The target was the RanBD1 domain of bovine Ran-specific GTPase-activating protein.

Target sequence: QFEPIVSLPEQEIKTLEEDEEELFKMRAKLFRFASENDLPEWKERGTGDVKLLKHKEKGTIRLLMRRDKTLKICANHYITPMMELKPNAGSDRAWVWNTHADFADECPKQELLAIRFLNAENAQKFKTKFEECRKEIEE

Starting nanobody, numbered sequentially along the chain: QWQLVESGGGLVQAGGSLRLSCTASGFTVDEEVMGWYRQTAGNEREWVAFILIFAKTKYADSVKGRFTISRDNAKNTVYLQMNSLKPEDTAVYYCAALGIDPELDSWGQGTPVTVSS

In silico complex, binder last:
């Protein structure tokens, strides 16, 4: 006997966040290094809340960020043990990291991302929680 | 204080080679997007090559196959190896560390390169 998958609700749009615990949320501005054009440069990608979300059953942790107003996703990727936050250009309120597969668009893309916070205290809170998440996944 | 100091420029005949060096202090070169730019009199600086934090490189079309950017993290230095030089490569070459705002960018003083025909 076959069990069809078509039993999923057609009109229910899951945010996937319903199955996740919010470990961190903070307002930030996101940048990506756009290297596909004739002029490689950092470009602003969105402003809104960055979140670190832990899946309640799977234990995976992802970074998710949505733009204000439109709520469109501008960053969406898992935290991996190899990720490392580095200061951007010596700023005490901005971090840079690389992701192998960001799903903000439909296709996974490798991105060099930077995130800037209101101040150094907020940036440090993000780094501390990010590193805690990275170490948790490493175990 | 962040500083970038370029060296290795000079006069070279067409077809020759030069290796530019950019030594950083105040930060480590593998933690920033590092690049080389060049500028001729009366023109805006133009990009030449980048090396990203995770070692991926990019080159302007005009230098692909002739120039190579690399870094030596132990010496905290970024290099631009310039082969098969042409008179149009004559410029002042600048090393840069690029941030998300231009105000965060760090620039060297520049090293002149002259390629004679």
């Amino acid at each position: 006997q076959f069990e069809p998958i078509v039993s999923l609700p057609e009109q229910e749009i899951k945010t996937l966040e319903e199955d996740e615990e919010e470990l961190f949320k903070m307002r930030a501005k996101l940048f990506r290094f756009a290297s596909e054009n004739d002029l490689p440069e950092w470009k602003e990608r969105g402003t809104g809340d960055v979140k670190l979300l832990k899946h309640k059953e799977k234990g995976t942790i992802r970074l998710l960020m949505r733009r204000d107003k439109t709520l469109k996703i501008c960053a969406n990727h898992y935290i991996t043990p190899m990720m490392e936050l580095k200061p951007n250009a010596g700023s005490d309120r901005a971090w840079v990291w690389n992701t192998h597969a960001d799903f903000a668009d439909e296709c996974p893309k490798q991105e060099l991302l930077a995130i800037r916070f209101l101040n150094a205290e907020n940036a440090q809170k993000f780094k501390t929680k990010f590193e805690e998440c990275r170490k948790e996944i490493e175990e | 204080q962040w500083q970038l100091v370029e060296s290795g420029g000079g006069l070279v005949q067409a077809g020759g080679s030069l290796r530019l060096s950019c030594t950083a202090s105040g930060f480590t070169v593998d933690e920033e997007v590092m690049g080389w730019y060049r500028q001729t009199a009366g023109n805006e600086r133009e990009w030449v090559a980048f090396i990203l934090i995770f070692a991926k490189t990019k080159y302007a079309d005009s230098v692909k196959g002739r120039f190579t950017i690399s870094r030596d993290n132990a010496k905290n230095t970024v290099y631009l190896q310039m082969n098969s030089l042409k008179p149009e490569d004559t410029a002042v070459y600048y090393c840069a560390a690029l941030g998300i705002d231009p105000e965060l960018d760090s620039w060297g003083q520049g090293t002149p390169v002259t390629v004679s025909s």

Every structure and every verdict on binding below came from computation, not measurement.

## Step 1: F54T

The binder's Phe54, in CDR2, rested against the target's Asn98 and Leu112. Its replacement, F54T, was predicted to leave binding about the same, so the starting design remained the incumbent. Thr54 kept the Asn98 contact but lost Leu112, and the backbone of binder Leu98 lost its hydrogen bond to target Trp42. An aromatic ring was apparently dispensable here.

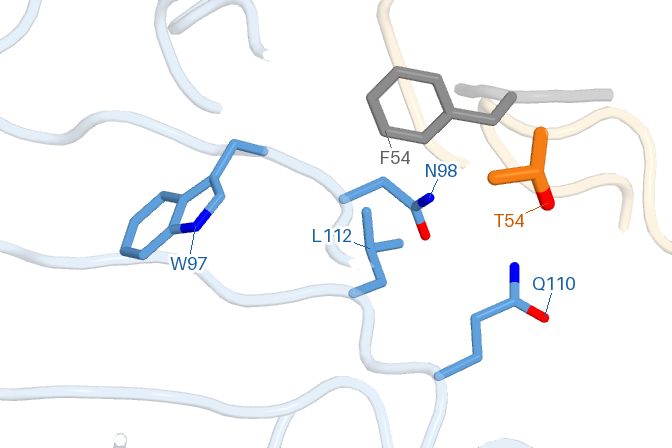
F54T with target Trp97, Asn98, Gln110 and Leu112, showing the old side chain in gray, the new one in orange and target residues in blue. Each close-up shows one of several predicted models, with close polar atoms joined by dashes; the text goes by what most predictions agree on, which may be fewer bonds.

## Step 2: D30Y

D30Y changed a CDR1 aspartate that only grazed target Lys86. This variant was modelled to bind much like the incumbent and was set aside. Tyr30 found no lasting contact, and binder Lys58 lost its hydrogen bond to the backbone of target Ser35. Without a surface to meet, the added bulk presumably contributed little.

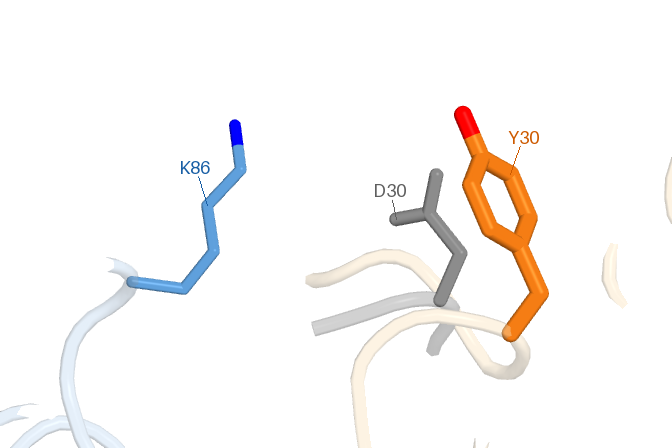
D30Y with target Lys86.

## Step 3: F54S

F54S again removed the ring that lay against target Asn98 and Leu112. Predicted binding probably deteriorated, and Phe54 stayed. Ser54 made no stable contact and binder Val33 lost its packing with target Trp42, although binder Asp101 gained a salt bridge to target Arg93 and packing against Arg116. Comparison with threonine suggested that position 54 needed some packing, for which one extra methyl group might suffice.

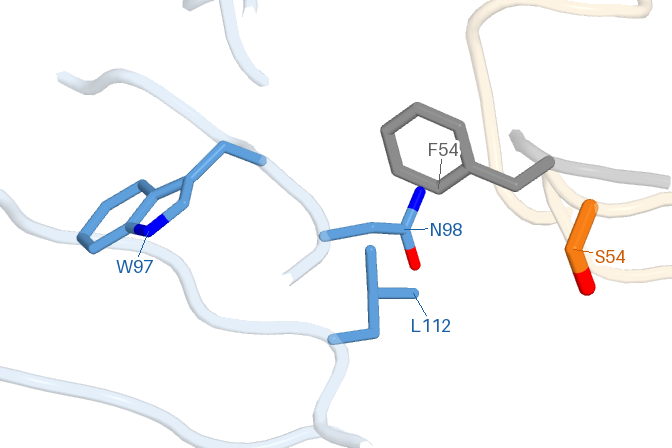
F54S with target Trp97, Asn98 and Leu112.

## Step 4: G99Y

Gly99, in CDR3, lay at the edge of contact with target Trp42, Asn88 and Ala89. Introduced into this binder, G99Y was a predicted improvement and gave a new incumbent. Tyr99 settled against Ala89, while neighbouring binder Leu98 gained contact with target Phe33. The side chain likely filled space beside the target loop that glycine had left empty.

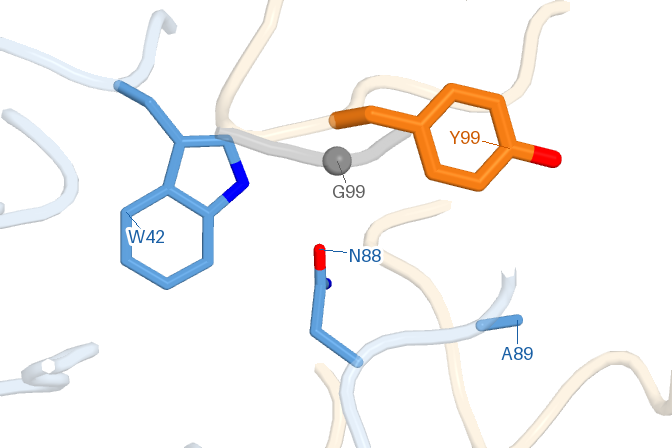
G99Y with target Trp42, Asn88 and Ala89.

## Step 5: Y99D

Y99D exchanged the new tyrosine, which leaned on target Ala89, for a short acidic residue. The replacement greatly improved computed binding and was carried forward.

Asp99 formed a hydrogen bond to the backbone of target Gly90. In CDR1, Glu31 now packed against target Pro87, and its backbone formed hydrogen bonds to Asn88 and to the backbone of Ala89. A carboxylate is a good acceptor for the exposed amides of a loop, and aspartate's small size may also have let CDR1 draw closer.

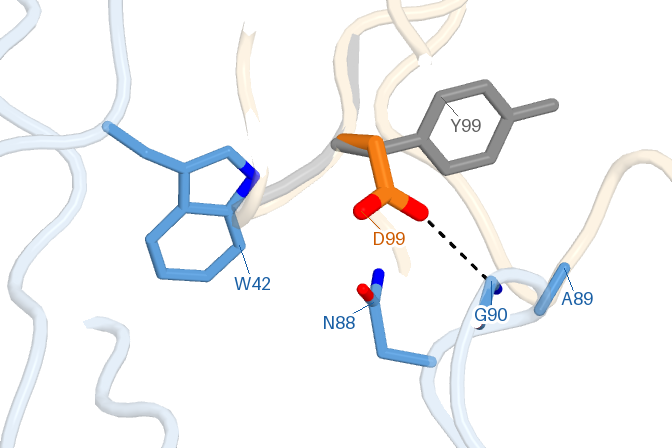
Y99D with target Trp42, Asn88, Ala89 and Gly90.

## Step 6: E31Q

E31Q removed the charge from binder Glu31, which touched target Pro87 and Ala89 and bonded through its backbone to Asn88 and Ala89. The variant was expected to bind about as well as the incumbent, and Glu31 was retained. Gln31 preserved all these contacts, while binder Lys58 gained a hydrogen bond to the backbone of target Ala34. Because the hydrogen bonds at position 31 used the main chain, its charge probably mattered little.

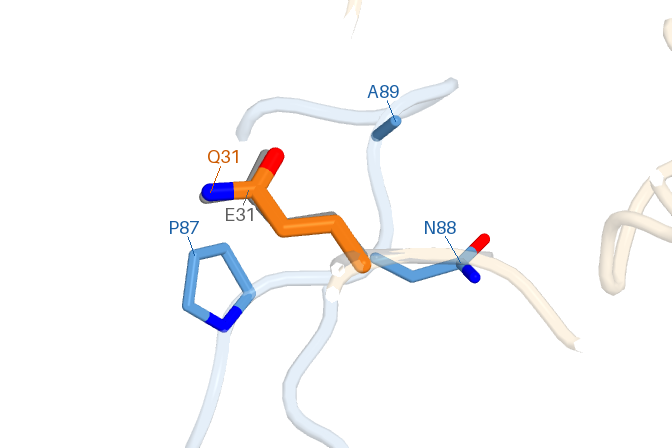
E31Q with target Pro87, Asn88 and Ala89.

## Step 7: D99Q

D99Q put a longer, neutral side chain in place of the aspartate bonded to target Gly90. Modelled binding deteriorated sharply, and the incumbent stood. Gln99 bonded to the backbone of target Ala89 instead, as did binder Glu32, while binder Glu31 lost its backbone hydrogen bonds and its packing against Ala89. New contacts from binder Phe50 and Lys58 to target Ser35 did not compensate. Like tyrosine, glutamine seemed unable to support the close fit between CDR1 and the target loop.

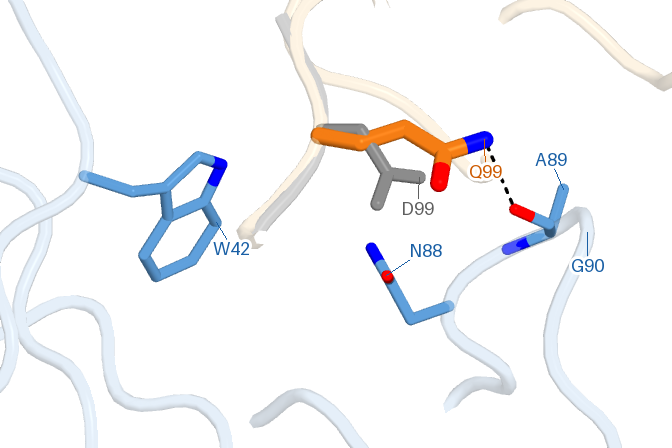
D99Q with target Trp42, Asn88, Ala89 and Gly90.

## Step 8: V33M

Val33, in CDR1, sat against the target's aromatic Phe33 and Trp42. V33M was a large setback for predicted binding and was discarded. The variant could not be placed reliably on the target, so no contacts were available to explain the loss. One possibility was that the longer methionine overfilled a space suited to compact valine.

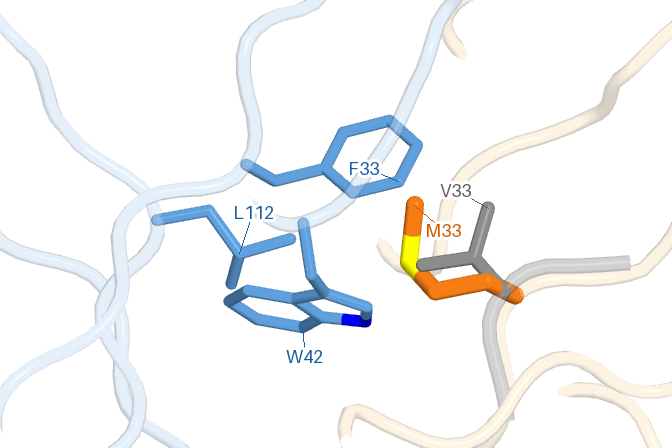
V33M with target Phe33, Trp42 and Leu112.

## Step 9: I53L

Ile53, in CDR2, touched target Lys86 and Val96. I53L, which moved the side chain's branch point, left computed binding essentially alone and was not adopted. Leu53 met the same partners, and binder Phe50 and Lys58 picked up contact with target Ser35. Either isomer appeared to supply enough nonpolar surface.

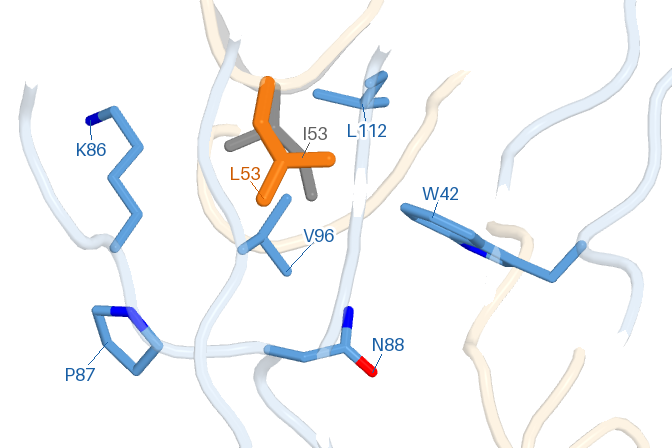
I53L with target Lys86, Val96 and surrounding residues.

## Step 10: K58Y

K58Y altered a CDR2 lysine that by now only brushed target Ser35 and Glu36. The variant was predicted to bind much as before, so the incumbent was unchanged. Tyr58 packed against and hydrogen-bonded to both residues, so the contacts alone did not explain the result. Such bonds may merely have replaced those made with water.

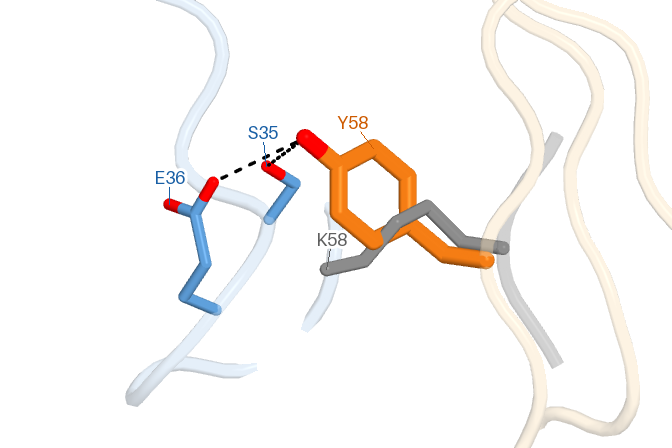
K58Y with target Ser35 and Glu36.

## Step 11: F50Y

F50Y added a hydroxyl to the CDR2 ring that lay on target Pro40. Modelled binding held steady, and Phe50 remained. Tyr50 kept Pro40 and also reached target Phe33, but it made no hydrogen bond to the target, which may be why the hydroxyl brought no advantage.

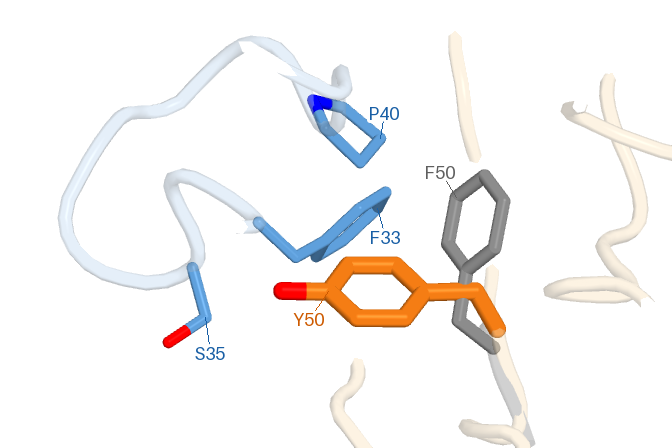
F50Y with target Phe33, Ser35 and Pro40.

## Step 12: K58L

Binder Lys58 still made only glancing contact with target Ser35 and Glu36. Introduced here, K58L was a slight improvement in predicted binding, and the variant became the incumbent. Leu58 nestled against target Ser35 and Pro40, and binder framework residue Trp47 gained contact with target Leu39. The small benefit plausibly came from nonpolar packing around Pro40, which Tyr58 had not reached.

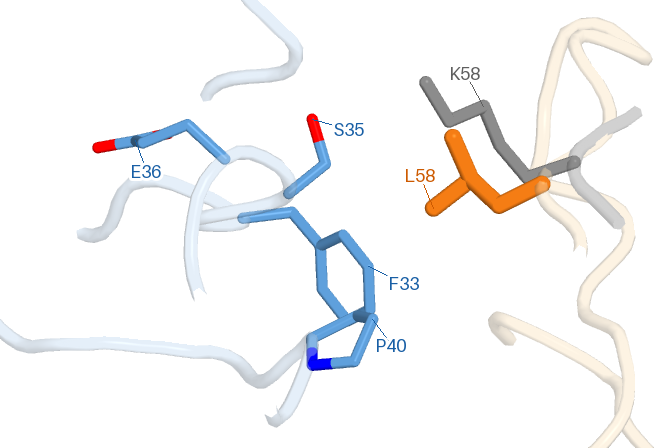
K58L with target Phe33, Ser35, Glu36 and Pro40.

## Step 13: L98D

Leu98, in CDR3, touched target Phe33 and bonded through its backbone to Trp42. L98D left expected binding about the same and was not kept. Asp98 retained the backbone bond but lost Phe33. Hydrogen bonds from binder Glu31 and Glu32 to target Asn88 disappeared, as did the one from binder Asp99 to target Gly90.

Other changes may have offset these losses: binder Glu32 bonded to the Gly90 backbone, and binder Tyr37 and Phe50 met target Leu39 and Phe33, respectively.

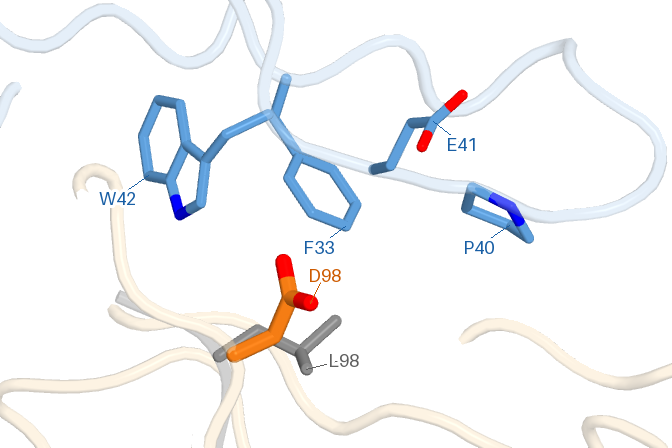
L98D with target Phe33, Pro40, Glu41 and Trp42.

## Step 14: F50S

F50S removed the binder ring resting on target Pro40. The variant was computed to bind about equally well, and the incumbent was retained. Ser50 had no persistent partner, and packing was lost between binder Trp47 and target Leu39 and between binder Leu98 and target Phe33. Meanwhile, binder Glu31 and Tyr37 gained packing with target Asn88 and Leu39, respectively. With both serine and tyrosine tolerated, position 50 seemed to contribute little.

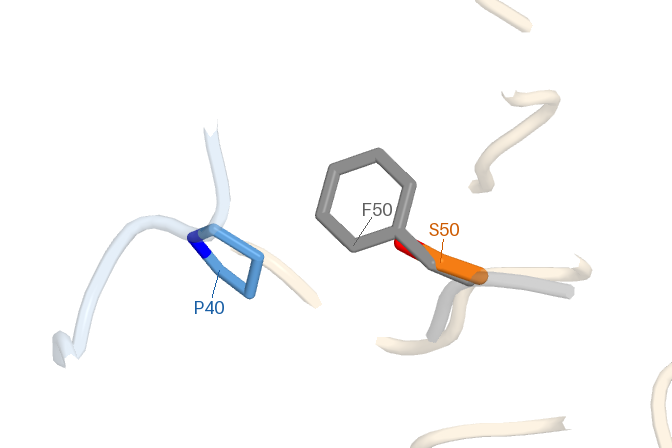
F50S with target Pro40.

## The resulting design

The best design carried G99D, reached by way of tyrosine, and K58L. It was predicted to bind far better than the starting nanobody, with a confidently modelled interface.

Final sequence: QWQLVESGGGLVQAGGSLRLSCTASGFTVDEEVMGWYRQTAGNEREWVAFILIFAKTLYADSVKGRFTISRDNAKNTVYLQMNSLKPEDTAVYYCAALDIDPELDSWGQGTPVTVSS

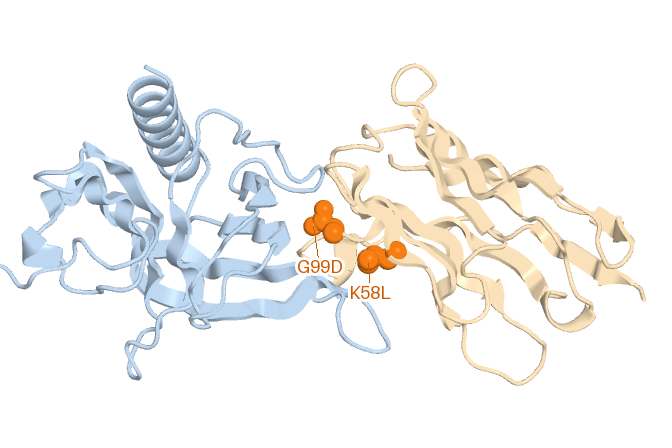
The final complex, with the target in pale blue, the binder in pale orange and the changed side chains, Leu58 and Asp99, as orange spheres.

Above all, the predictions favored a close fit to the target loop from Pro87 to Gly90. Aspartate at binder position 99 served best, apparently because it reached Gly90 while letting the backbone of binder residue 31 pair with Ala89. They also favored compact valine at binder position 33, against target Phe33 and Trp42, and more weakly leucine at 58, beside target Pro40. Position 54 seemed to need enough side chain to reach target Asn98. Binder Trp2, Trp47 and Ile100 also lined the modelled interface, but were never varied.

The replacements tried at binder positions 30, 31, 50, 53 and 98 made little predicted difference, even when they added contacts. Those to avoid, according to the predictions, were methionine at 33, glutamine in place of Asp99 and probably serine at 54.